The starting design is an antibody Fv directed at a Chloroflexota protein containing a signal transduction histidine kinase dimerisation/phosphoacceptor domain. All structures and outcomes described here are computed predictions, not experimental measurements.

Target sequence: MPDRTREEWQQRFQEAPDEELIRLLVHDLRGPLTGLISATRLLSTEQTNAEQIRELGQILHRAAHNMELILEAVLEQDRSRRSHLPDDHA

Starting design: VH: QVQLQQSGPELVRPGVSVKISCKGSGYDSNYYAYHWVKQSHAKSLEWIGVFQLIISKANYNQKFKGRATMTVDKSSSTAYMELARLTSEDSAIYYCARNDIDKDTNAGLDYWGQGTSVTVSS VL: DIVLTQSPASLAVSLGQRATISCRASESLSILIIDMLNWFQQKPGQPPKLLISAADDLESGVPARFIGSGSGTDFSLNIHPVEEDDTAMYFCQQYYTLPYTFGGGTKLEIK

Here is the predicted structure of the unmutated complex.
Amino acid sequence: MPDRTREEWQQRFQEAPDEELIRLLVHDLRGPLTGLISATRLLSTEQTNAEQIRELGQILHRAAHNMELILEAVLEQDRSRRSHLPDDHA
Amino acid sequence: QVQLQQSGPELVRPGVSVKISCKGSGYDSNYYAYHWVKQSHAKSLEWIGVFQLIISKANYNQKFKGRATMTVDKSSSTAYMELARLTSEDSAIYYCARNDIDKDTNAGLDYWGQGTSVTVSS
Amino acid sequence: DIVLTQSPASLAVSLGQRATISCRASESLSILIIDMLNWFQQKPGQPPKLLISAADDLESGVPARFIGSGSGTDFSLNIHPVEEDDTAMYFCQQYYTLPYTFGGGTKLEIK
């Protein structure tokens, strides 16, 4: 599947029910994390040349960027939902 | 759409080798990994190994190391698995499967060939 | 090598009911938040088809009535409601470490 854009991630978490935000966050982080695990395992266990290191580095970079977008979307949704909640004066 | 096409059935005598091909459509990505899986008559599945293009190297299940040889011809998008010194216990269906280590979250074998039947008889 | 033990070896389930298939691993399949377990469906004369990855992550195009759950060493595949098209063999498979290994399979039949 193609990577989601910043806006696509924002929409996904805006559409999620409040009680599902943590579950969805954990689920969506698995993709980038698997990429990190796969690439780092190869770098640590296999002999690689400069071109191979560069290609594995691209996997790591994309994974880190996707994790950043997911975390930003969840944080923005959390801030948005808190700003719409009525204050509790009890 | 990507499909994997395997070579046809093999009927061979004990002691010989068989080489199975697995052709994908289009150009291969360096992020592809080609897996091979044996399915015996008992329906059990055994992973034989993987060839990962990004490191240009195969990793083999110990049970098949020294008998199995995996290669990929990147220009023709064709993976090969050769199994040597066949016995009747090698009679099985052999599958190739492919994943993309950049896109697949599952190391997951979501594209499979149709299987190649190998029958070893005296 | 990691041993995956599936149970039951076979089951027959009435149309519309729930089927539950268990897979137990000889060691934990967890790395961080990922349980590295796949579920496959295989119909006669066909290659295995990936249904679920990461223990509970439904593959594109697979009906939502297939539900994976569990973590660590204990996993299950639930099918609810069961449909006639679900008659098949089901396999769990770990990708936590090489060599990858499969469970022994579970045959599901619709009564």

Binder residues are prefixed H: (heavy chain) or L: (light chain), and target residues have no prefix. Numbering is sequential along each chain, not by an antibody scheme.

The Fv sits on a mostly helical surface. CDR-L1 lays aliphatic side chains against Val26, Arg30, Leu33, Thr34 and Ile37, while the heavy-chain loops cover Leu42, Glu46, Glu55, Leu56 and Ile59. Salt bridges join L:Asp56 to Arg30, H:Lys57 to Glu46 and H:Asp102 to Arg62. This design is the first baseline, meaning the best design so far, from which each mutant is made and against which it is judged.

## Mutant 1: H:D104N

No effect on affinity is expected from H:D104N. In CDR-H3, H:Asp104 has no stable contact with the target, whereas the neutral asparagine rests against Gly31. That contact appears to add little, and the baseline stays.

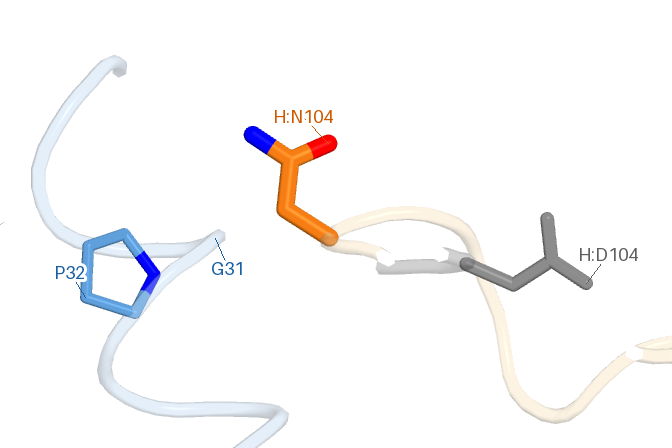
H:D104N near Gly31 and Pro32, with the old binder overlaid on the new pose, the old side chain gray, the new one orange and target residues blue. In every panel, a dashed line is a polar contact in that particular model; only those that persist from model to model count as bonds in the text.

## Mutant 2: H:I54L and H:D102N

Together, H:I54L and H:D102N leave predicted affinity about unchanged. In CDR-H2, leucine preserves the isoleucine's packing against Glu55 and Leu56 and adds a backbone hydrogen bond to Gln52. H:Asn102 stays on Ile59 but trades the Arg62 salt bridge for a backbone hydrogen bond. H:Asp104 now pairs with Arg62 and H:Asn106 hydrogen-bonds to Ser38, which may compensate.

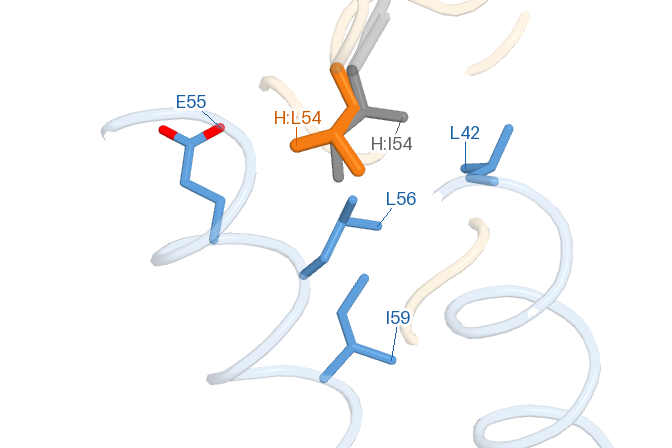
H:I54L among Leu42, Glu55, Leu56 and Ile59.

## Mutant 3: H:D102F

The H:D102F mutant is predicted to perform on par with the baseline. Phenylalanine cannot form the aspartate's salt bridge, but it lies against both Ile59 and Arg62. Either this packing offsets the lost charge pair or the pair contributes little.

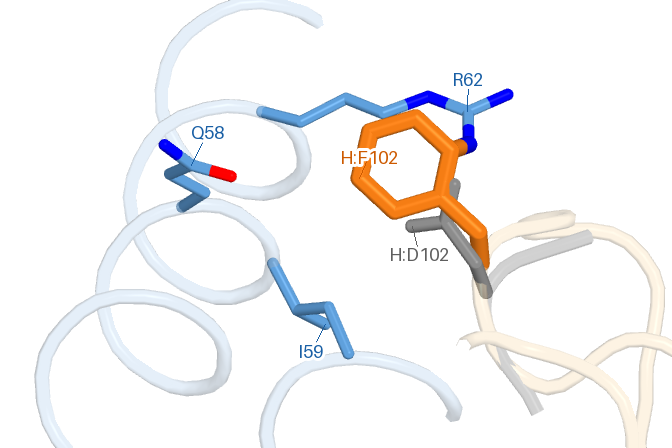
H:D102F beside Gln58, Ile59 and Arg62.

## Mutant 4: H:D102S and L:I31L

Under H:D102S and L:I31L, modelled affinity holds steady. The small serine gives up the Ile59 packing and the salt bridge, making a backbone hydrogen bond to Arg62 instead. L:Leu31 meets Ile37 as the isoleucine does. A negative charge at H:102 again looks dispensable.

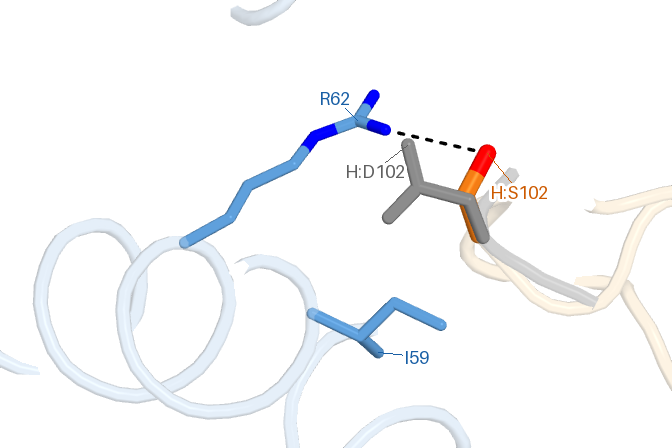
H:D102S with Ile59 and Arg62.

## Mutant 5: H:S56A and L:L32T

The expected effect of H:S56A with L:L32T on affinity is negligible. In CDR-H2, serine and alanine alike only graze Gln52. In CDR-L1, the shorter, more polar threonine loses most of the leucine's contact with Leu33, suggesting that this contact is not essential.

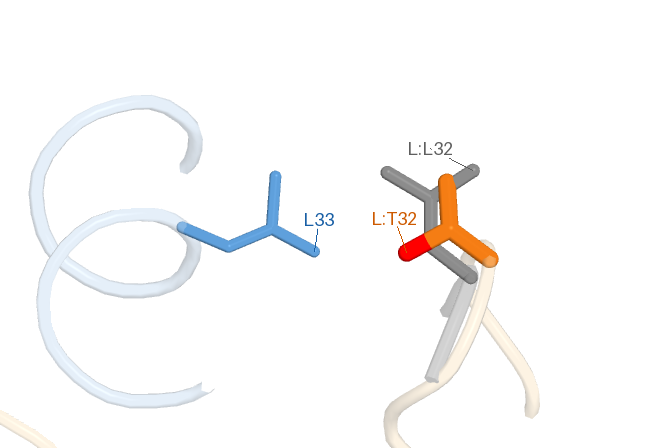
L:L32T next to Leu33.

## Mutant 6: H:I54L and H:I55D

Combining H:I54L with H:I55D sharply lowers predicted affinity, and the pair is discarded. In the baseline, H:Ile54 lies against Glu55 and Leu56, and H:Ile55 against Glu46. The mutant cannot be placed reliably on the target, so its contacts are unknown. Repulsion between the new aspartate and Glu46 is plausible, especially as H:I54L is tolerated in mutant 2, but H:I55D is not tested alone.

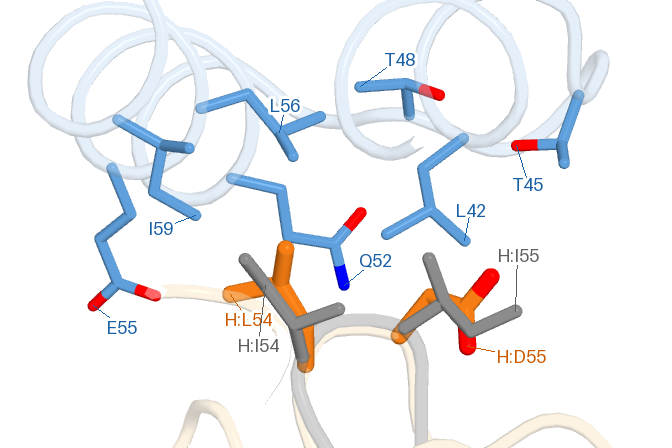
H:I54L and H:I55D, with target residues including Leu42, Gln52, Glu55 and Leu56.

## Mutant 7: H:D102G and H:K103P

The mutant carrying H:D102G and H:K103P is predicted to outperform the baseline. Glycine gives up the Arg62 salt bridge and only brushes Gly35 and Ile59. Where H:Lys103 scarcely reaches Met1, proline settles against Ile59, Arg62 and Ala63. Elsewhere, H:Tyr31 loses its hydrogen bond to Gln58.

A flexible glycine beside a rigid proline may let CDR-H3 turn so that the nonpolar ring meets the helix, although their contributions cannot be separated. Both substitutions are carried forward in the new baseline.

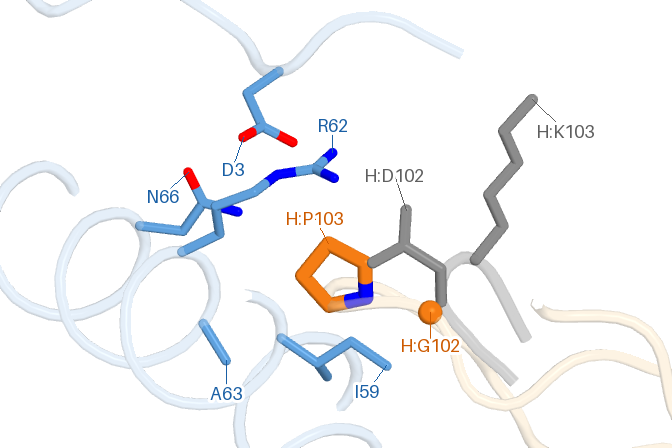
H:D102G and H:K103P near Ile59, Arg62, Ala63 and Asn66, with the old binder overlaid on the new pose.

## Mutant 8: H:Q52F

With H:Q52F, computed affinity goes up. Both glutamine and phenylalanine at this CDR-H2 position contact Leu42, but an aromatic ring probably suits that hydrophobic side chain better than a polar amide does. Nearby, H:Ile54 gains packing against Ile59, while H:Ile55 loses a contact it has with Leu42 in the baseline. This mutant becomes the baseline.

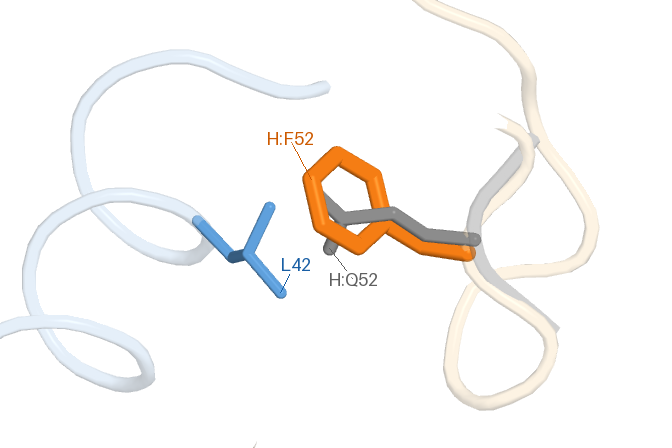
H:Q52F beside Leu42.

## Mutant 9: L:I31L

No change in affinity is expected from L:I31L alone. Leucine and isoleucine are equally sized and hydrophobic, and both rest on Ile37. A hydrogen bond from H:Asn59 to Glu46 disappears without evident cost.

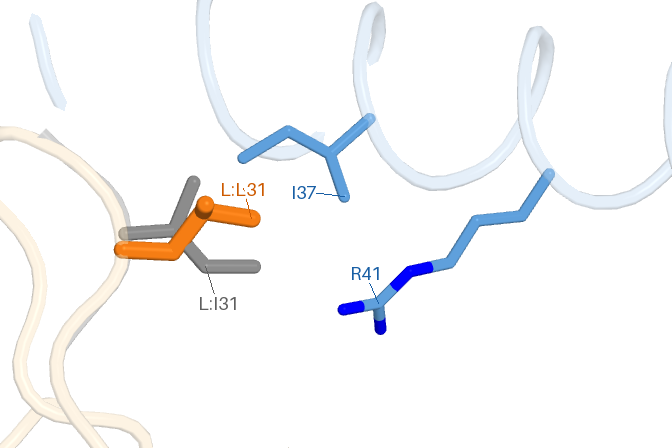
L:I31L with Ile37 and Arg41.

## Mutant 10: L:L32I

L:L32I keeps predicted affinity about where it is. In the current baseline L:Leu32 only skims Leu33, and isoleucine packs against it more fully. As with threonine in mutant 5, the extent of this contact seems to matter little.

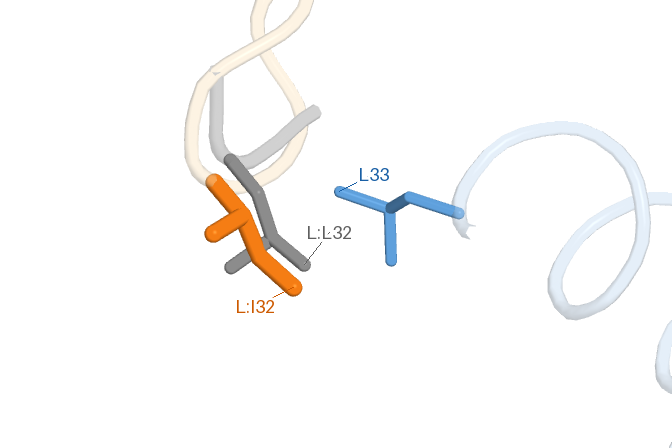
L:L32I beside Leu33.

## Mutant 11: H:K57R and H:G102S

The mutant with H:K57R and H:G102S is predicted to perform worse than the baseline and is not retained. Arginine keeps the lysine's hydrogen bond to the Gln47 backbone, packs against that residue and forms a salt bridge with Glu46, which the lysine no longer makes in this baseline. Serine exchanges the glycine's faint contacts with Gly35 and Ile59 for a faint one with Arg62.

Elsewhere, H:Ile101 gains packing against Ile59, and H:Asp104 leaves Gly31 to pair with Arg62, coming close to the like-charged Asp3. Hydrogen bonds from H:Tyr31 to Arg62 and from H:Asn59 to Glu46 are lost. These rearrangements may outweigh the new salt bridges, but neither substitution can be blamed individually.

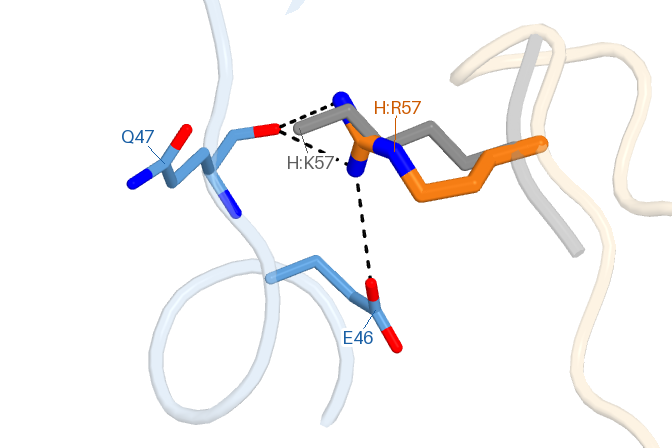
H:K57R with Glu46 and Gln47.

## Mutant 12: L:Y96N

Under L:Y96N, modelled affinity stays level. This CDR-L3 position hydrogen-bonds to Arg41 through its backbone with either residue, which may be why the ring is dispensable. L:Ile33 loses its backbone hydrogen bond to Arg30 with no apparent penalty.

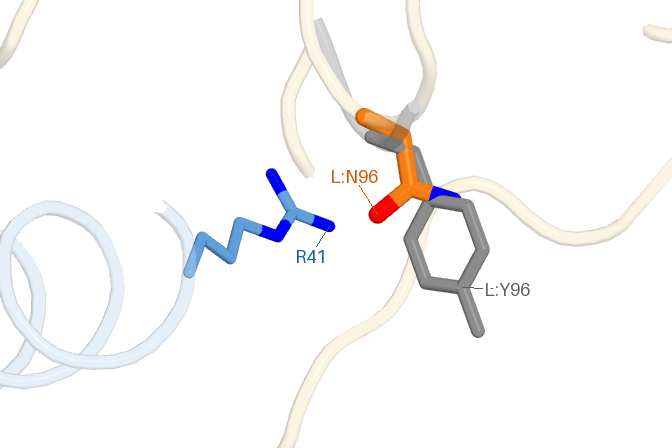
L:Y96N next to Arg41.

## Mutant 13: L:I31L and L:Y96N

The expected effect of pairing L:I31L with L:Y96N is neutral. The Ile37 packing and the backbone bond to Arg41 persist, and asparagine adds a further hydrogen bond to Arg41. Loss of the bond between H:Asn59 and Glu46 may offset that gain, or both may be minor.

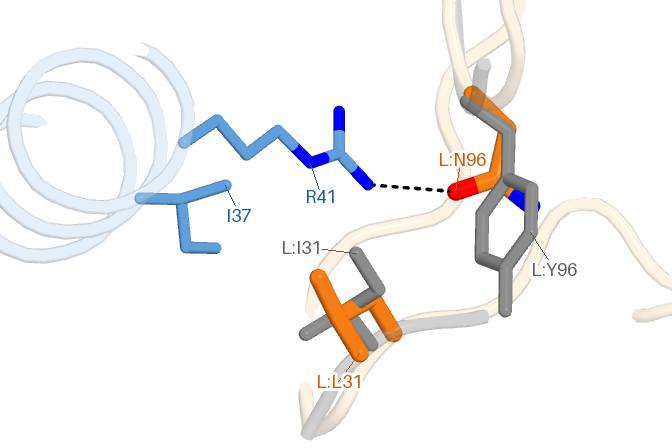
L:I31L and L:Y96N with Ile37 and Arg41.

## Mutant 14: L:T97V

L:T97V leaves computed affinity essentially unchanged. Valine replaces a hydroxyl with a methyl group in CDR-L3, but neither residue makes a lasting contact with the target, which probably explains the result.

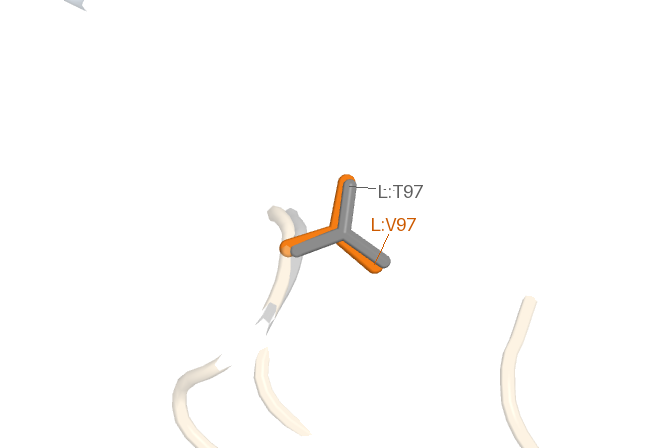
L:T97V, with no target residue near enough to be drawn.

## Mutant 15: H:I55N and L:I34G

The mutant combining H:I55N and L:I34G is predicted to perform far worse than the baseline and is dropped. In the baseline, H:Ile55 lies against Glu46 and makes a backbone hydrogen bond to Gln52, while L:Ile34 covers Arg30, Leu33 and Thr34. No trustworthy binding arrangement emerges for the mutant, so contacts cannot explain the result directly. Removing hydrophobic bulk from both chains may undermine separate parts of the interface, and either substitution could be responsible.

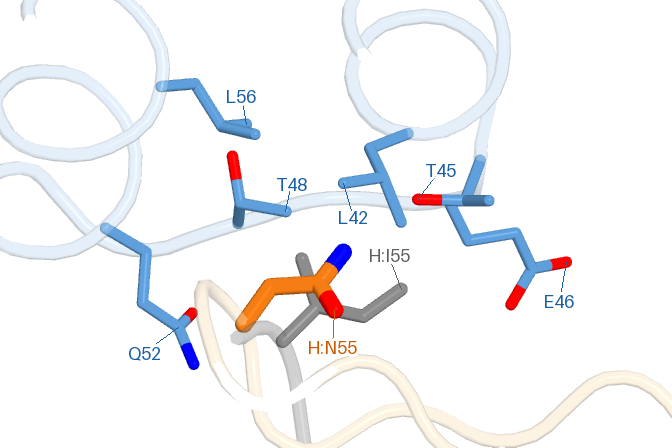
H:I55N, with target residues including Leu42, Glu46, Gln52 and Leu56.

## Mutant 16: H:Y31H and H:G108A

With H:Y31H and H:G108A, predicted affinity holds steady. In CDR-H1, histidine keeps a ring against Ile59 but lacks the tyrosine's hydrogen bond to Arg62. Neither glycine nor alanine at H:108 in CDR-H3 engages the target consistently. In that loop, H:Ile101 gains packing against Ser38, H:Asp104 loses its Gly31 contact, and H:Thr105 loses its backbone bond with Gly31 and its packing against Thr34. The contacts do not show why these losses cost so little.

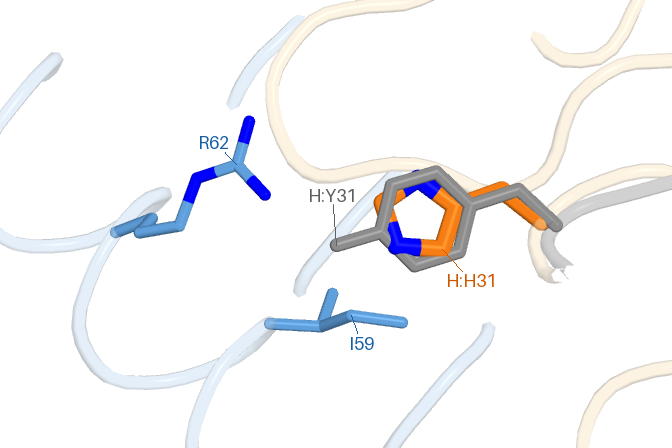
H:Y31H beside Ile59 and Arg62.

## Mutant 17: L:D56S

No effect on affinity is expected from L:D56S. The CDR-L2 aspartate forms a salt bridge with Arg30, which serine hardly reaches. Neighbouring L:Asp57 also pairs with Arg30 in the baseline and may be enough to balance its charge.

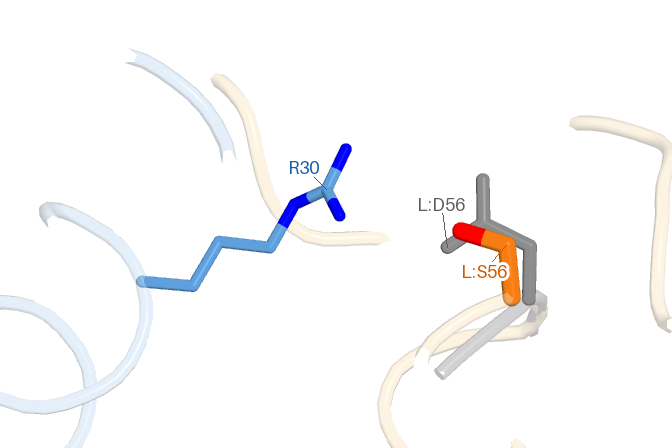
L:D56S next to Arg30.

## The final design and what the target favors

The best design overall is mutant 8, which carries H:Q52F, H:D102G and H:K103P. It is predicted to bind better than the starting design, and its interface is modelled with moderate confidence.

Final design: VH: QVQLQQSGPELVRPGVSVKISCKGSGYDSNYYAYHWVKQSHAKSLEWIGVFFLIISKANYNQKFKGRATMTVDKSSSTAYMELARLTSEDSAIYYCARNDIGPDTNAGLDYWGQGTSVTVSS VL: DIVLTQSPASLAVSLGQRATISCRASESLSILIIDMLNWFQQKPGQPPKLLISAADDLESGVPARFIGSGSGTDFSLNIHPVEEDDTAMYFCQQYYTLPYTFGGGTKLEIK

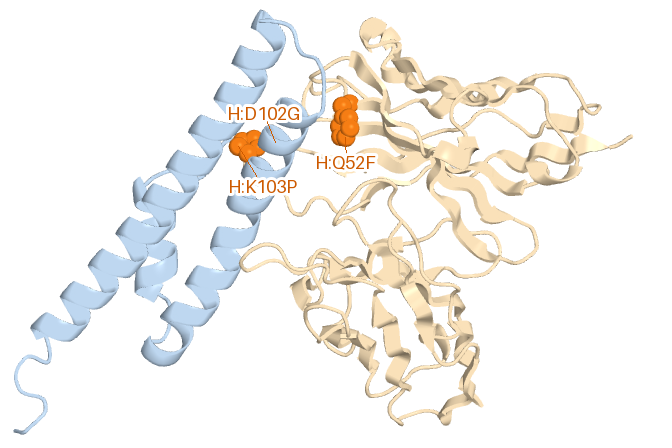
The final complex, with the target pale blue, the binder pale orange and side chains that differ from the start as orange spheres.

The predictions favor nonpolar packing against the target's helices: phenylalanine at H:52 on Leu42, and a glycine-proline pair at H:102 and H:103 that sets the proline on Ile59, Arg62 and Ala63. A ring at H:31 and aliphatic residues at H:54 and H:55 extend this surface. On the light chain, L:Ile31, L:Ile33, L:Ile34 and L:Met36 cover the helical face from Val26 to Ile37. Leucine serves equally well at L:31, and the changes tried at L:32, L:96 and L:97 are tolerated without gain.

Individual salt bridges appear less important, since those from H:Asp102 and L:Asp56 can be removed at no clear predicted cost. The predictions argue against combining H:K57R with H:G102S. They argue most strongly against the pairs that put a charged or polar residue at H:55, one of which also removes the side chain at L:34. Although neither position is tested alone, the results favor keeping isoleucine at both.